Mutating a minibinder against a Dietzia DUF1727 protein

The target is a DUF1727 domain-containing protein from an unclassified Dietzia.

Target sequence: MGADPAAAVRAVEVVDDVAGRYSTVDVDGRAAHLLLAKNPAGWQEALGMIDASADGLVIAVNGQVADGVDLSWLWDVRFESFEGVSVYASGERAADLSVRLSYAGVEHKLEPDPLSAIRRCPPGRVEVLANYTAFRDLGRAIAARKEQQP

Starting binder sequence: QNEKDEEEAYARLLELIKDFKEARKNNDPEELKEVIEKFDEMAKDYGGDPFFRRFMEHFLKDIARFFRELERQ

Predicted complex (target, then binder):
């Protein structure tokens, strides 16, 4: 015992601020690695961590108040192509994301529903990168489906 | 109505991006001139939108870089 609880909380917050938070969950044979990114620097770091051997990449962007309704920050993130990876632009603001990815020359398909996007990726490893409410809502959708499965 | 206007704006942005990439591929200053004209019309229509303003900042830098490359030829 004896660990400082306040120090532990601060350490967790620092990790969440820098790398974002991630979890791993199975969705119909897709090992979905969900990563939360909060700001342009976090998005840039998360994109750099994506393994080129991944089978799919789902990028999910919402524009609710908690996310920031102004999506101009997408222009502060450098997007690069992922050879051999199925890329989906997803979330409530998938259309804005699609313009940004098209500008960067990143091949992708539109699927506004992130859970559906994961399921459209080939079975295997799927990287999922989302801002706050997209991450929250996807996590809830996955949890709800697991409770309903036999 | 607003959804139709947004869909039209996205389509115009995507077309503009495509046209610029073609002008660069063809190394063609006349195609670049046409791209700039379309860009100016879009700026009149959507210049108040923050997302479009950031697009404009990047697009103008890319246009200027390409124009300087054409001048060196």
């Amino acid at each position: 015992m004896g660990a400082d609880p306040a120090a532990a909380v601060r350490a967790v917050e620092v990790v969440d601020d820098v790398a974002g938070r991630y979890s791993t969950v199975d969705v119909d044979g897709r090992a979905a690695h969900l990563l939360l990114a909060k700001n342009p620097a976090g998005w840039q770091e998360a994109l750099g961590m994506i393994d080129a051997s991944a089978d799919g990449l789902v990028i999910a962007v919402n524009g609710q108040v908690a996310d920031g309704v102004d999506l101009s920050w997408l222009w502060d993130v450098r997007f690069e192509s992922f050879e051999g990876v199925s890329v989906y632009a997803s979330g409530e603001r998938a259309a804005d994301l699609s313009v940004r990815l098209s500008y960067a020359g990143v091949e992708h398909k539109l699927e506004p529903d992130p859970l559906s996007a994961i399921r459209r990726c080939p079975p295997g490893r799927v990287e999922v990168l989302a801002n706050y409410t997209a991450f929250r809502d996807l996590g809830r959708a996955i949890a709800a489906r697991k409770e309903q499965q036999p | 109505q607003n959804e139709k206007d947004e869909e039209e704006a996205y389509a115009r942005l995507l077309e503009l991006i495509k046209d610029f990439k073609e002008a660069r591929k063809n190394n063609d200053p006349e195609e670049l001139k046409e791209v700039i004209e379309k860009f100016d019309e879009m700026a009149k229509d959507y210049g108040g939108d923050p997302f479009f303003r950031r697009f404009m900042e990047h697009f103008l830098k890319d246009i200027a870089r390409f124009f300087r490359e054409l001048e060196r030829q």

All the structures and binding effects described here are predicted by computation, and none has been measured.

The first step mutates binder Lys21 to Phe, and the design ranks about the same. From helix 1, the lysine hydrogen bonds to the backbone of target Ser102, whereas the phenylalanine lies against target Tyr103. A polar contact seems to be traded for a nonpolar one of similar worth. The starting design remains the best design so far.

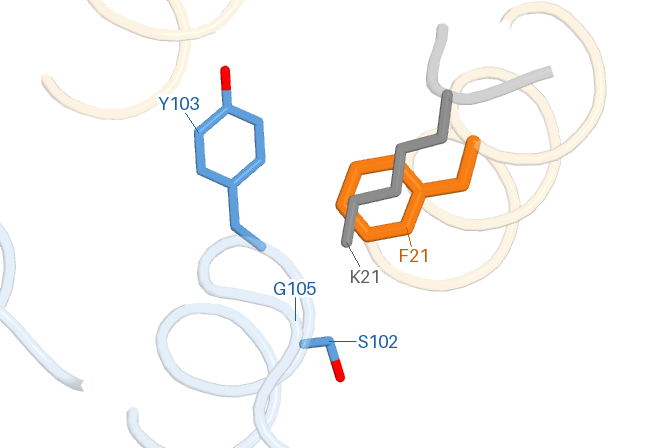
Binder Lys21 (gray) to Phe (orange), with target Ser102, Tyr103 and Gly105 in blue. Throughout, dashed lines are the polar contacts of just the one model drawn; the discussion ignores those that don't recur across predictions.

Mutating Phe51 to Ser, in binder helix 3, gives a design predicted to bind far more weakly. The phenylalanine sits among target Leu71, Trp75, Asp96 and Val99, and with serine the binder cannot be placed reliably. A small hydroxyl side chain probably leaves this largely hydrophobic patch unfilled.

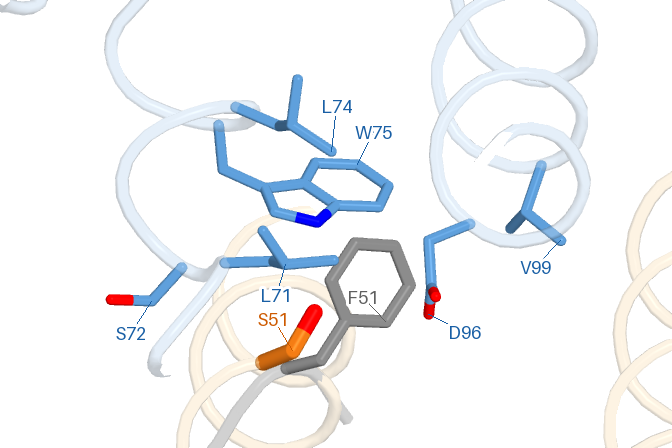
Binder Phe51 to Ser, among target Leu71, Trp75, Asp96 and Val99.

The next step makes three mutations in binder helix 1: Tyr10 to Ile, Leu14 to Phe and Lys21 to Arg. It ranks far lower. Originally, Tyr10 hydrogen bonds to target Asp96, Tyr10 and Leu14 both touch target Val99, and Lys21 reaches the backbone of target Ser102. The variant has no dependable binding mode, so the loss cannot be assigned to any one mutation.

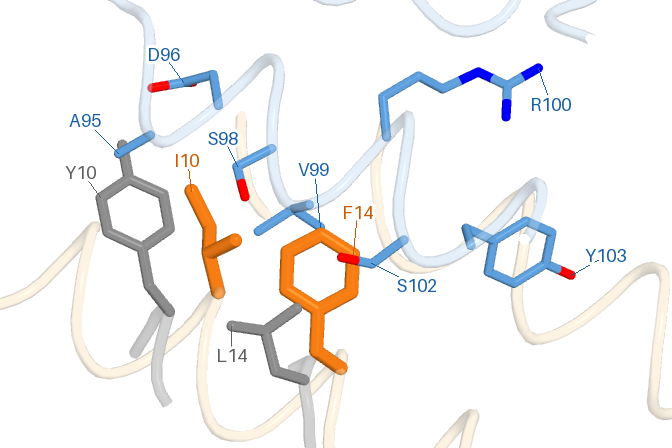
Binder Tyr10 to Ile and Leu14 to Phe, overlaid on the earlier pose, near target Ala95, Asp96 and Val99.

With Tyr10 to Trp, Leu13 to Lys and Phe51 to Trp, the design is expected to be a weaker binder. Binder Trp10 gives up the hydrogen bond to target Asp96, bonding instead to the backbone of target Ala95 and touching target Leu110. Binder Lys13 and Trp51 keep their predecessors' partners. The lost bond, or a charge beside hydrophobic target Val99, may be the cost.

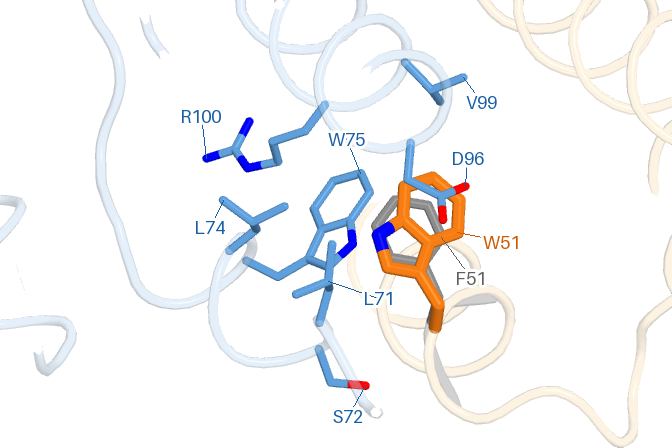
Binder Phe51 to Trp, with target Leu71, Trp75, Asp96 and Val99.

Binder Asp62 to Trp, in helix 3, is far inferior by the score. The aspartate hydrogen bonds to target Tyr103, and the tryptophan variant finds no convincing position on the target. A bulky indole cannot accept a hydrogen bond from the tyrosine hydroxyl as a carboxylate does, which may account for the drop.

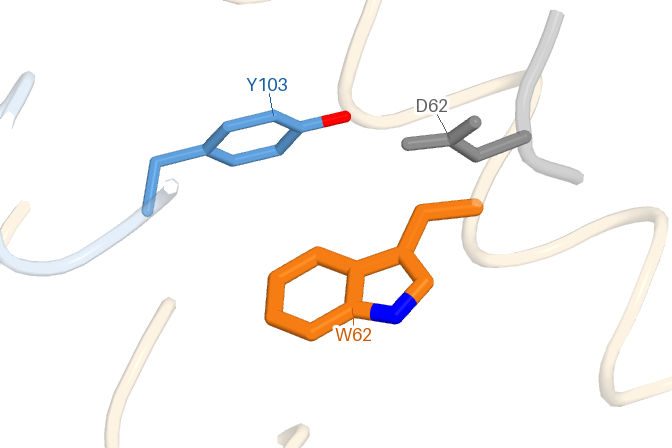
Binder Asp62 to Trp, beside target Tyr103.

Combining Leu13 to Phe, Phe51 to Tyr and Phe55 to Leu produces a binder that ranks much lower. All three original side chains make nonpolar contacts: Leu13 with target Val99, Phe51 with the patch around target Leu71, and Phe55 with target Trp75 and Tyr103. Reshaping them together may spoil the fit, but the modelled complex is too uncertain to show how.

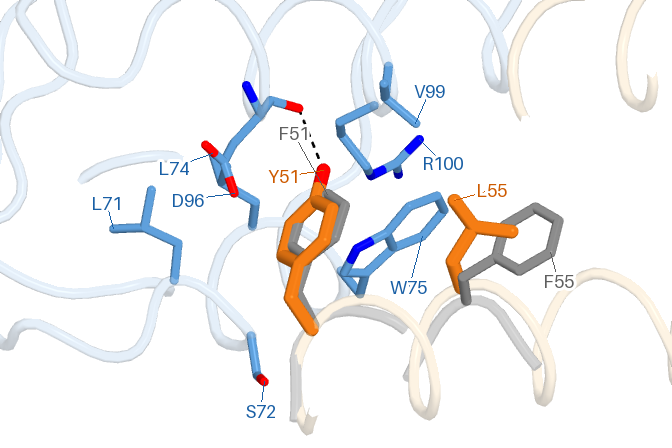
Binder Phe51 to Tyr and Phe55 to Leu, near target Leu71, Trp75 and Val99.

When binder Asp62 is mutated to Glu, the design is predicted to bind more weakly. The charge is unchanged, yet a complex with a hydrogen bond to target Tyr103 gives way to a poorly defined one. The loss is smaller than with tryptophan, which suggests that a carboxylate helps here and that its reach matters too.

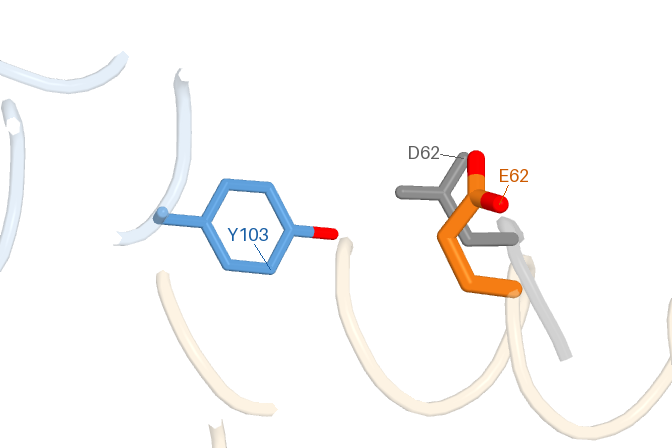
Binder Asp62 to Glu, beside target Tyr103.

Still on the starting design, binder Lys21 to His ranks far higher. Where lysine hydrogen bonds to the backbone of target Ser102 alone, histidine bonds to the backbones of target Ser102 and Tyr103 and rests against that tyrosine. The imidazole seems to combine the polar contact of lysine with the ring contact of phenylalanine. Nearby, binder Ile17 gains contact with target Ser102 and binder Phe20 with target Tyr103, while binder Phe59 stops packing against it. This becomes the best design so far.

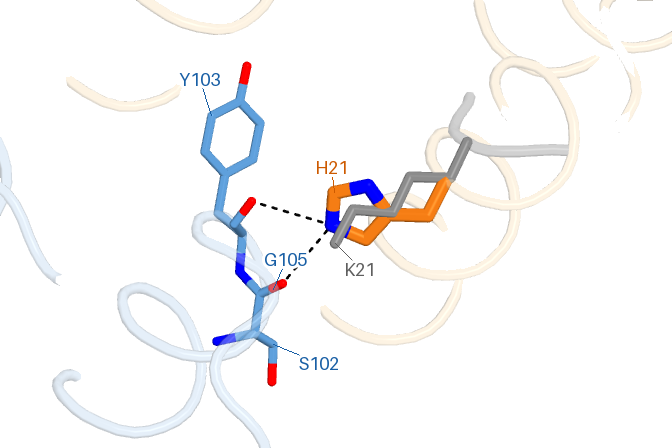
Binder Lys21 to His, with target Ser102, Tyr103 and Gly105.

From there, a step mutates binder Leu13 to Tyr, His21 to Ile and Phe55 to Met, and the result is expected to be a much weaker binder. Tyr13 and Met55 keep the same target neighbours, but Ile21 only grazes target Ser102, and the binder moves on the surface. Losing the histidine's hydrogen bonds is a likely contributor, although this step does not isolate it.

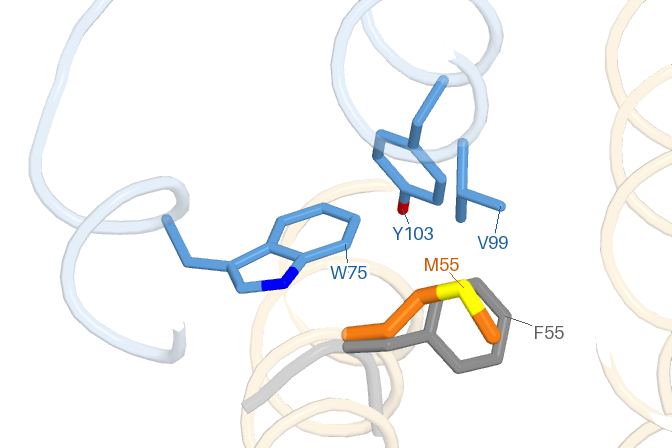
Binder Phe55 to Met, with target Trp75, Val99 and Tyr103.

Binder His58 to Asn, in helix 3, ranks far below the best design so far. The histidine lies against target Trp75 and Tyr103 and hydrogen bonds to the tryptophan's backbone. Asparagine can form hydrogen bonds too, but it has no ring to set against these aromatics. That explanation is tentative, since the variant does not settle into a reliable pose.

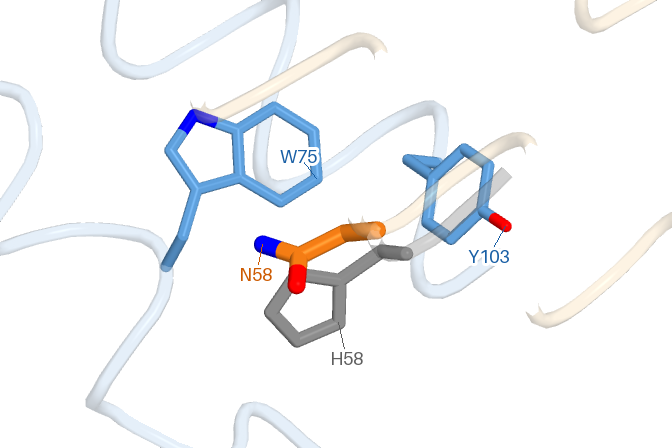
Binder His58 to Asn, overlaid on the earlier pose, with target Trp75 and Tyr103.

A binder carrying Tyr10 to Leu, Glu31 to Leu and Phe39 to Lys is predicted to bind more tightly. Leu10 loses the hydrogen bond to target Asp96, but keeps touching target Ala95 and Asp96 and adds Val99, a natural partner for an aliphatic side chain. Binder Pro50 gains contact with target Asp70, while binder Phe20 and Phe51 let go of target Tyr103 and Leu74 respectively. Positions 31 and 39, in binder helix 2, make no lasting target contact but could act indirectly, so Leu10 cannot take sole credit. All three mutations are carried forward.

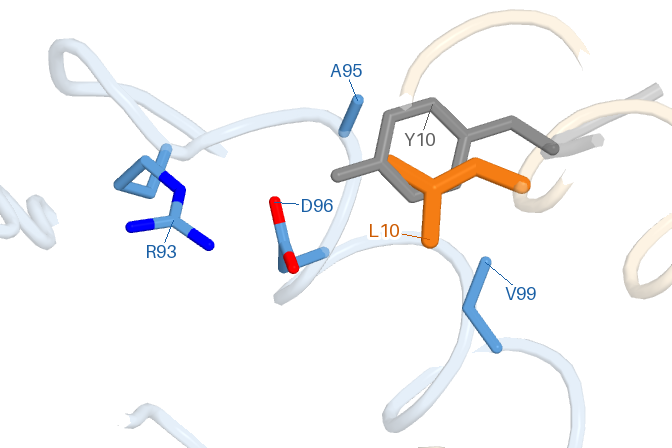
Binder Tyr10 to Leu, near target Arg93, Ala95, Asp96 and Val99.

Together, binder His21 to Ala, His58 to Phe and Phe66 to Leu are inferior by the score. Ala21 loses the hydrogen bonds to the backbones of target Ser102 and Tyr103. Phe58 preserves the contacts with target Trp75 and Tyr103, and position 66 has no consistent target partner either way. The contacts point to position 21, without excluding the other two.

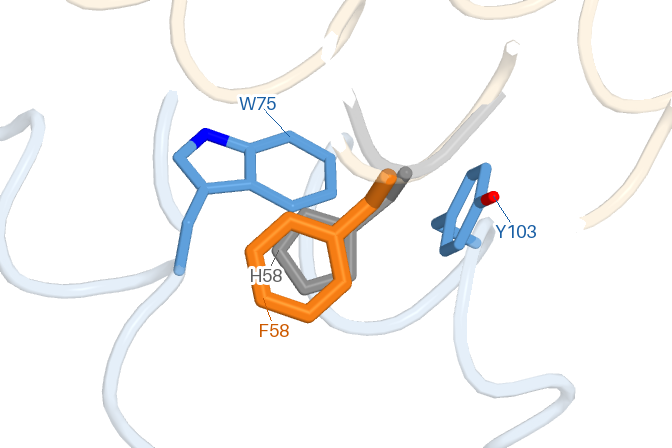
Binder His58 to Phe, with target Trp75 and Tyr103.

The following step brings binder Ile17 to Phe, Phe55 to Met and Phe59 to Ser, and predicted binding is far weaker. Beforehand, all three residues touch target Tyr103, with Ile17 also reaching target Val99 and Ser102. Afterwards, the binder's placement is uncertain. The mutations probably disrupt the nonpolar enclosure around the tyrosine.

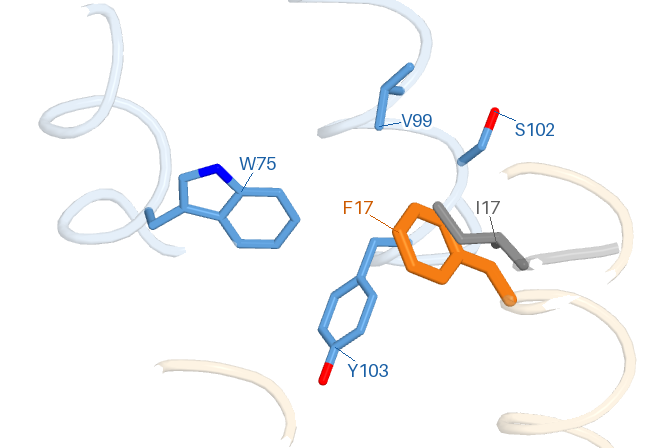
Binder Ile17 to Phe, near target Trp75, Val99, Ser102 and Tyr103.

Binder His58 to Asn comes up again, now in the design containing Leu10, and ranks far lower. This time there is a pose to inspect: Asn58 touches target Arg93 instead of Trp75 and Tyr103, and binder Pro50 parts from target Asp70. Since phenylalanine at position 58 retains the aromatic contacts, a ring there appears to help hold helix 3 in place.

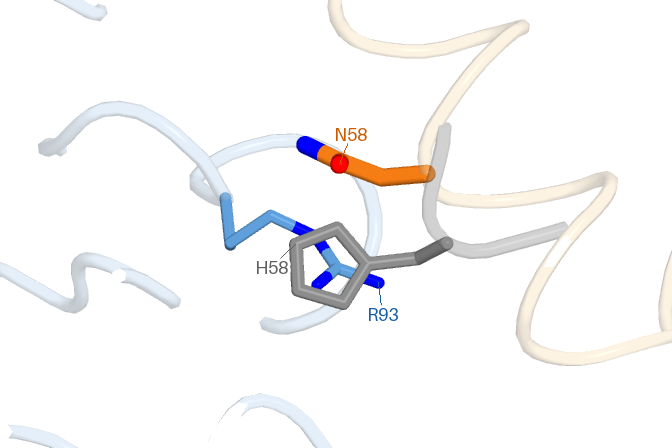
Binder His58 to Asn, with the old binder overlaid on the new pose, beside target Arg93.

Mutating Leu10 to Thr, Phe51 to Leu and Arg54 to Tyr is expected to make a much weaker binder. Binder Thr10 keeps only target Ala95, and Leu51 no longer reaches target Trp75 or Val99. Binder Tyr54 still touches target Ser72 and Trp75 but cannot replace the arginine's salt bridge to target Asp76. The contact between binder Pro50 and target Asp70 also goes. Reduced packing and the missing charge pair could both contribute.

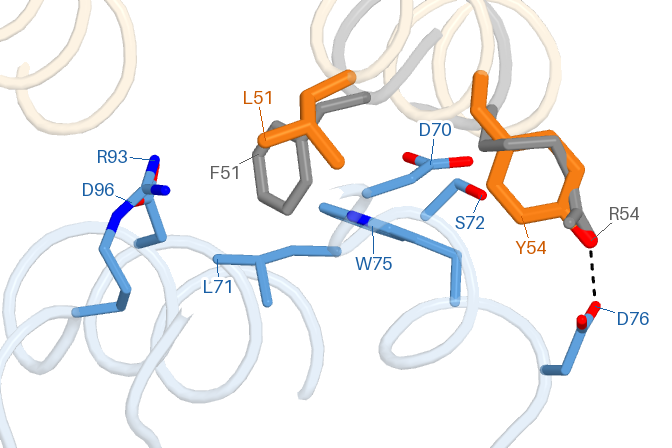
Binder Phe51 to Leu and Arg54 to Tyr, with target Leu71, Ser72, Trp75, Asp76 and Asp96.

On its own, binder Leu13 to Glu is far inferior by the score. The leucine rests against target Val99, which the glutamate hardly reaches. A carboxylate is presumably costly beside this hydrophobic side chain, where it would be partly shielded from water. The earlier loss in the variant containing Lys13 is consistent with that reading.

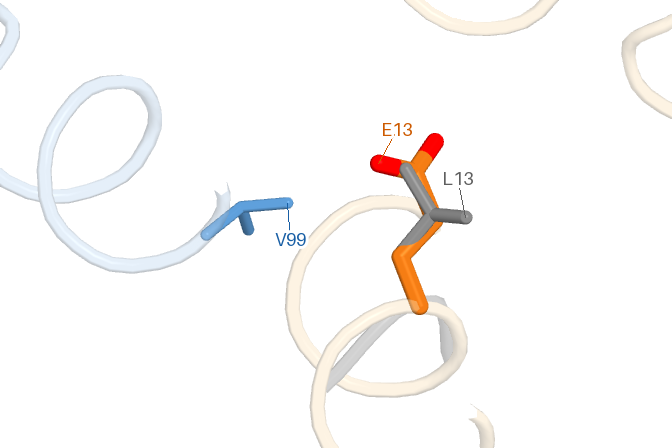
Binder Leu13 to Glu, beside target Val99.

Binder Arg54 to Lys, Phe59 to Tyr and Asp62 to Glu come next, and the design ranks much lower. The original residues supply the salt bridge to target Asp76, along with packing and hydrogen bonds to target Tyr103. Each mutation is conservative, yet no trustworthy complex emerges. Glu62 has already ranked lower alone and may explain part of the loss.

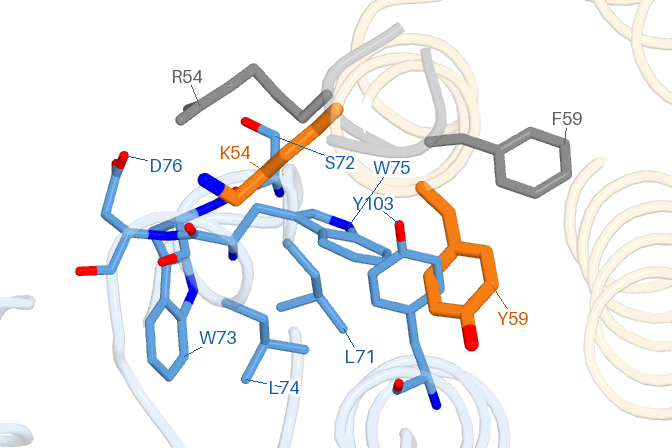
Binder Phe59 to Tyr and Arg54 to Lys, overlaid on the earlier pose, near target Trp75, Asp76 and Tyr103.

With Glu6 to Tyr, Leu13 to Ala and Phe59 to Leu, the binder is predicted to bind more tightly. Glu6 has no stable target partner, whereas Tyr6 hydrogen bonds to target Arg93 and Asp96 and lies against the latter, extending the interface along helix 1. Binder Ala13 only brushes target Val99, and Leu59 keeps the contacts with target Tyr103. Binder Phe51 regains target Leu74 and forms a hydrogen bond from its own backbone to target Trp75. Tyr6 is a plausible source of the gain, though it is not tested alone. The tolerance of Ala13 suggests that Glu13 suffers more from its charge than from lost packing. This is now the best design so far.

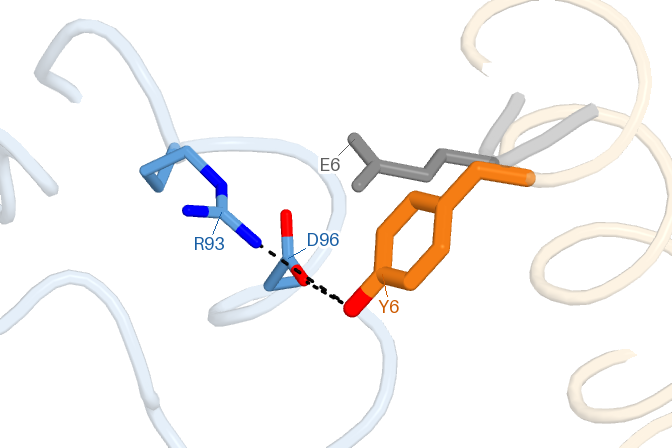
Binder Glu6 to Tyr, with target Arg93 and Asp96.

A step combining binder Tyr6 to Gln, Leu10 to Val and Pro50 to Asn leaves the ranking essentially unchanged. Gln6 keeps a hydrogen bond to target Asp96 but loses target Arg93, Val10 touches only target Ala95 and Val99, and Asn50 adds a hydrogen bond to target Asp70. Binder Ala13 gains contact with target Val99, while binder His58 loses its bond to the backbone of target Trp75. Gains and losses appear to cancel, and these mutations are not kept.

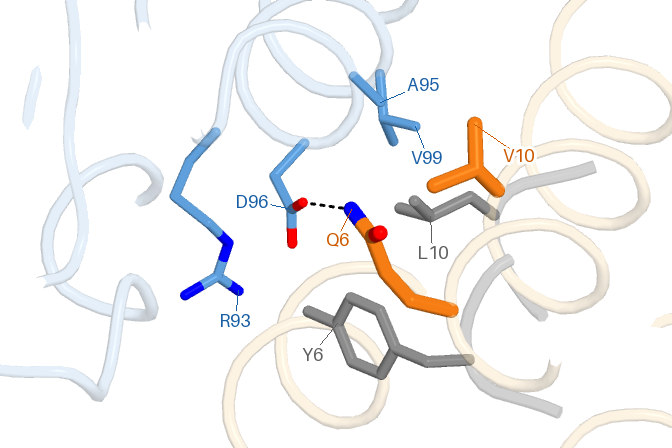
Binder Leu10 to Val and Tyr6 to Gln, near target Arg93, Ala95, Asp96 and Val99.

The best design overall carries Glu6 to Tyr, Tyr10 to Leu, Leu13 to Ala, Lys21 to His, Glu31 to Leu, Phe39 to Lys and Phe59 to Leu. It ranks far higher than the starting design, and its interface is predicted with confidence.

Final binder sequence: QNEKDYEEALARALELIKDFHEARKNNDPELLKEVIEKKDEMAKDYGGDPFFRRFMEHLLKDIARFFRELERQ

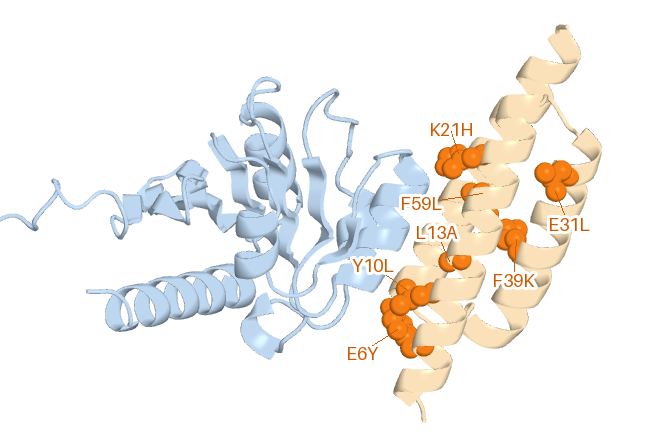
The final complex, with the target in pale blue, the binder in pale orange and the side chains that differ from the start as orange spheres.

Against this target, the predictions favor a binder whose helices 1 and 3 cover target Trp75, Val99 and Tyr103 with nonpolar and aromatic side chains, flanked by well-placed polar groups. On binder helix 3, that means phenylalanine at 51 to fill the patch around target Leu71 and Trp75, and histidine at 58 against target Trp75 and Tyr103. A short carboxylate at binder position 62 suits the tyrosine's hydroxyl. Binder Phe55 and Arg54, the latter paired with target Asp76, also look worth keeping, though they are only mutated in combination. Either phenylalanine or leucine serves at binder position 59.

On binder helix 1, the clearest preference is for histidine at 21, hydrogen bonding to the backbones of target Ser102 and Tyr103. Aliphatic side chains at binder positions 10, 14 and 17 cover target Val99, position 13 can be as small as alanine, and position 6 appears to suit a neutral residue that hydrogen bonds to target Asp96. The predictions disfavor a charge at binder position 13, a small polar residue at 51, removal of the ring at 58, and a longer or bulkier replacement for the aspartate at 62.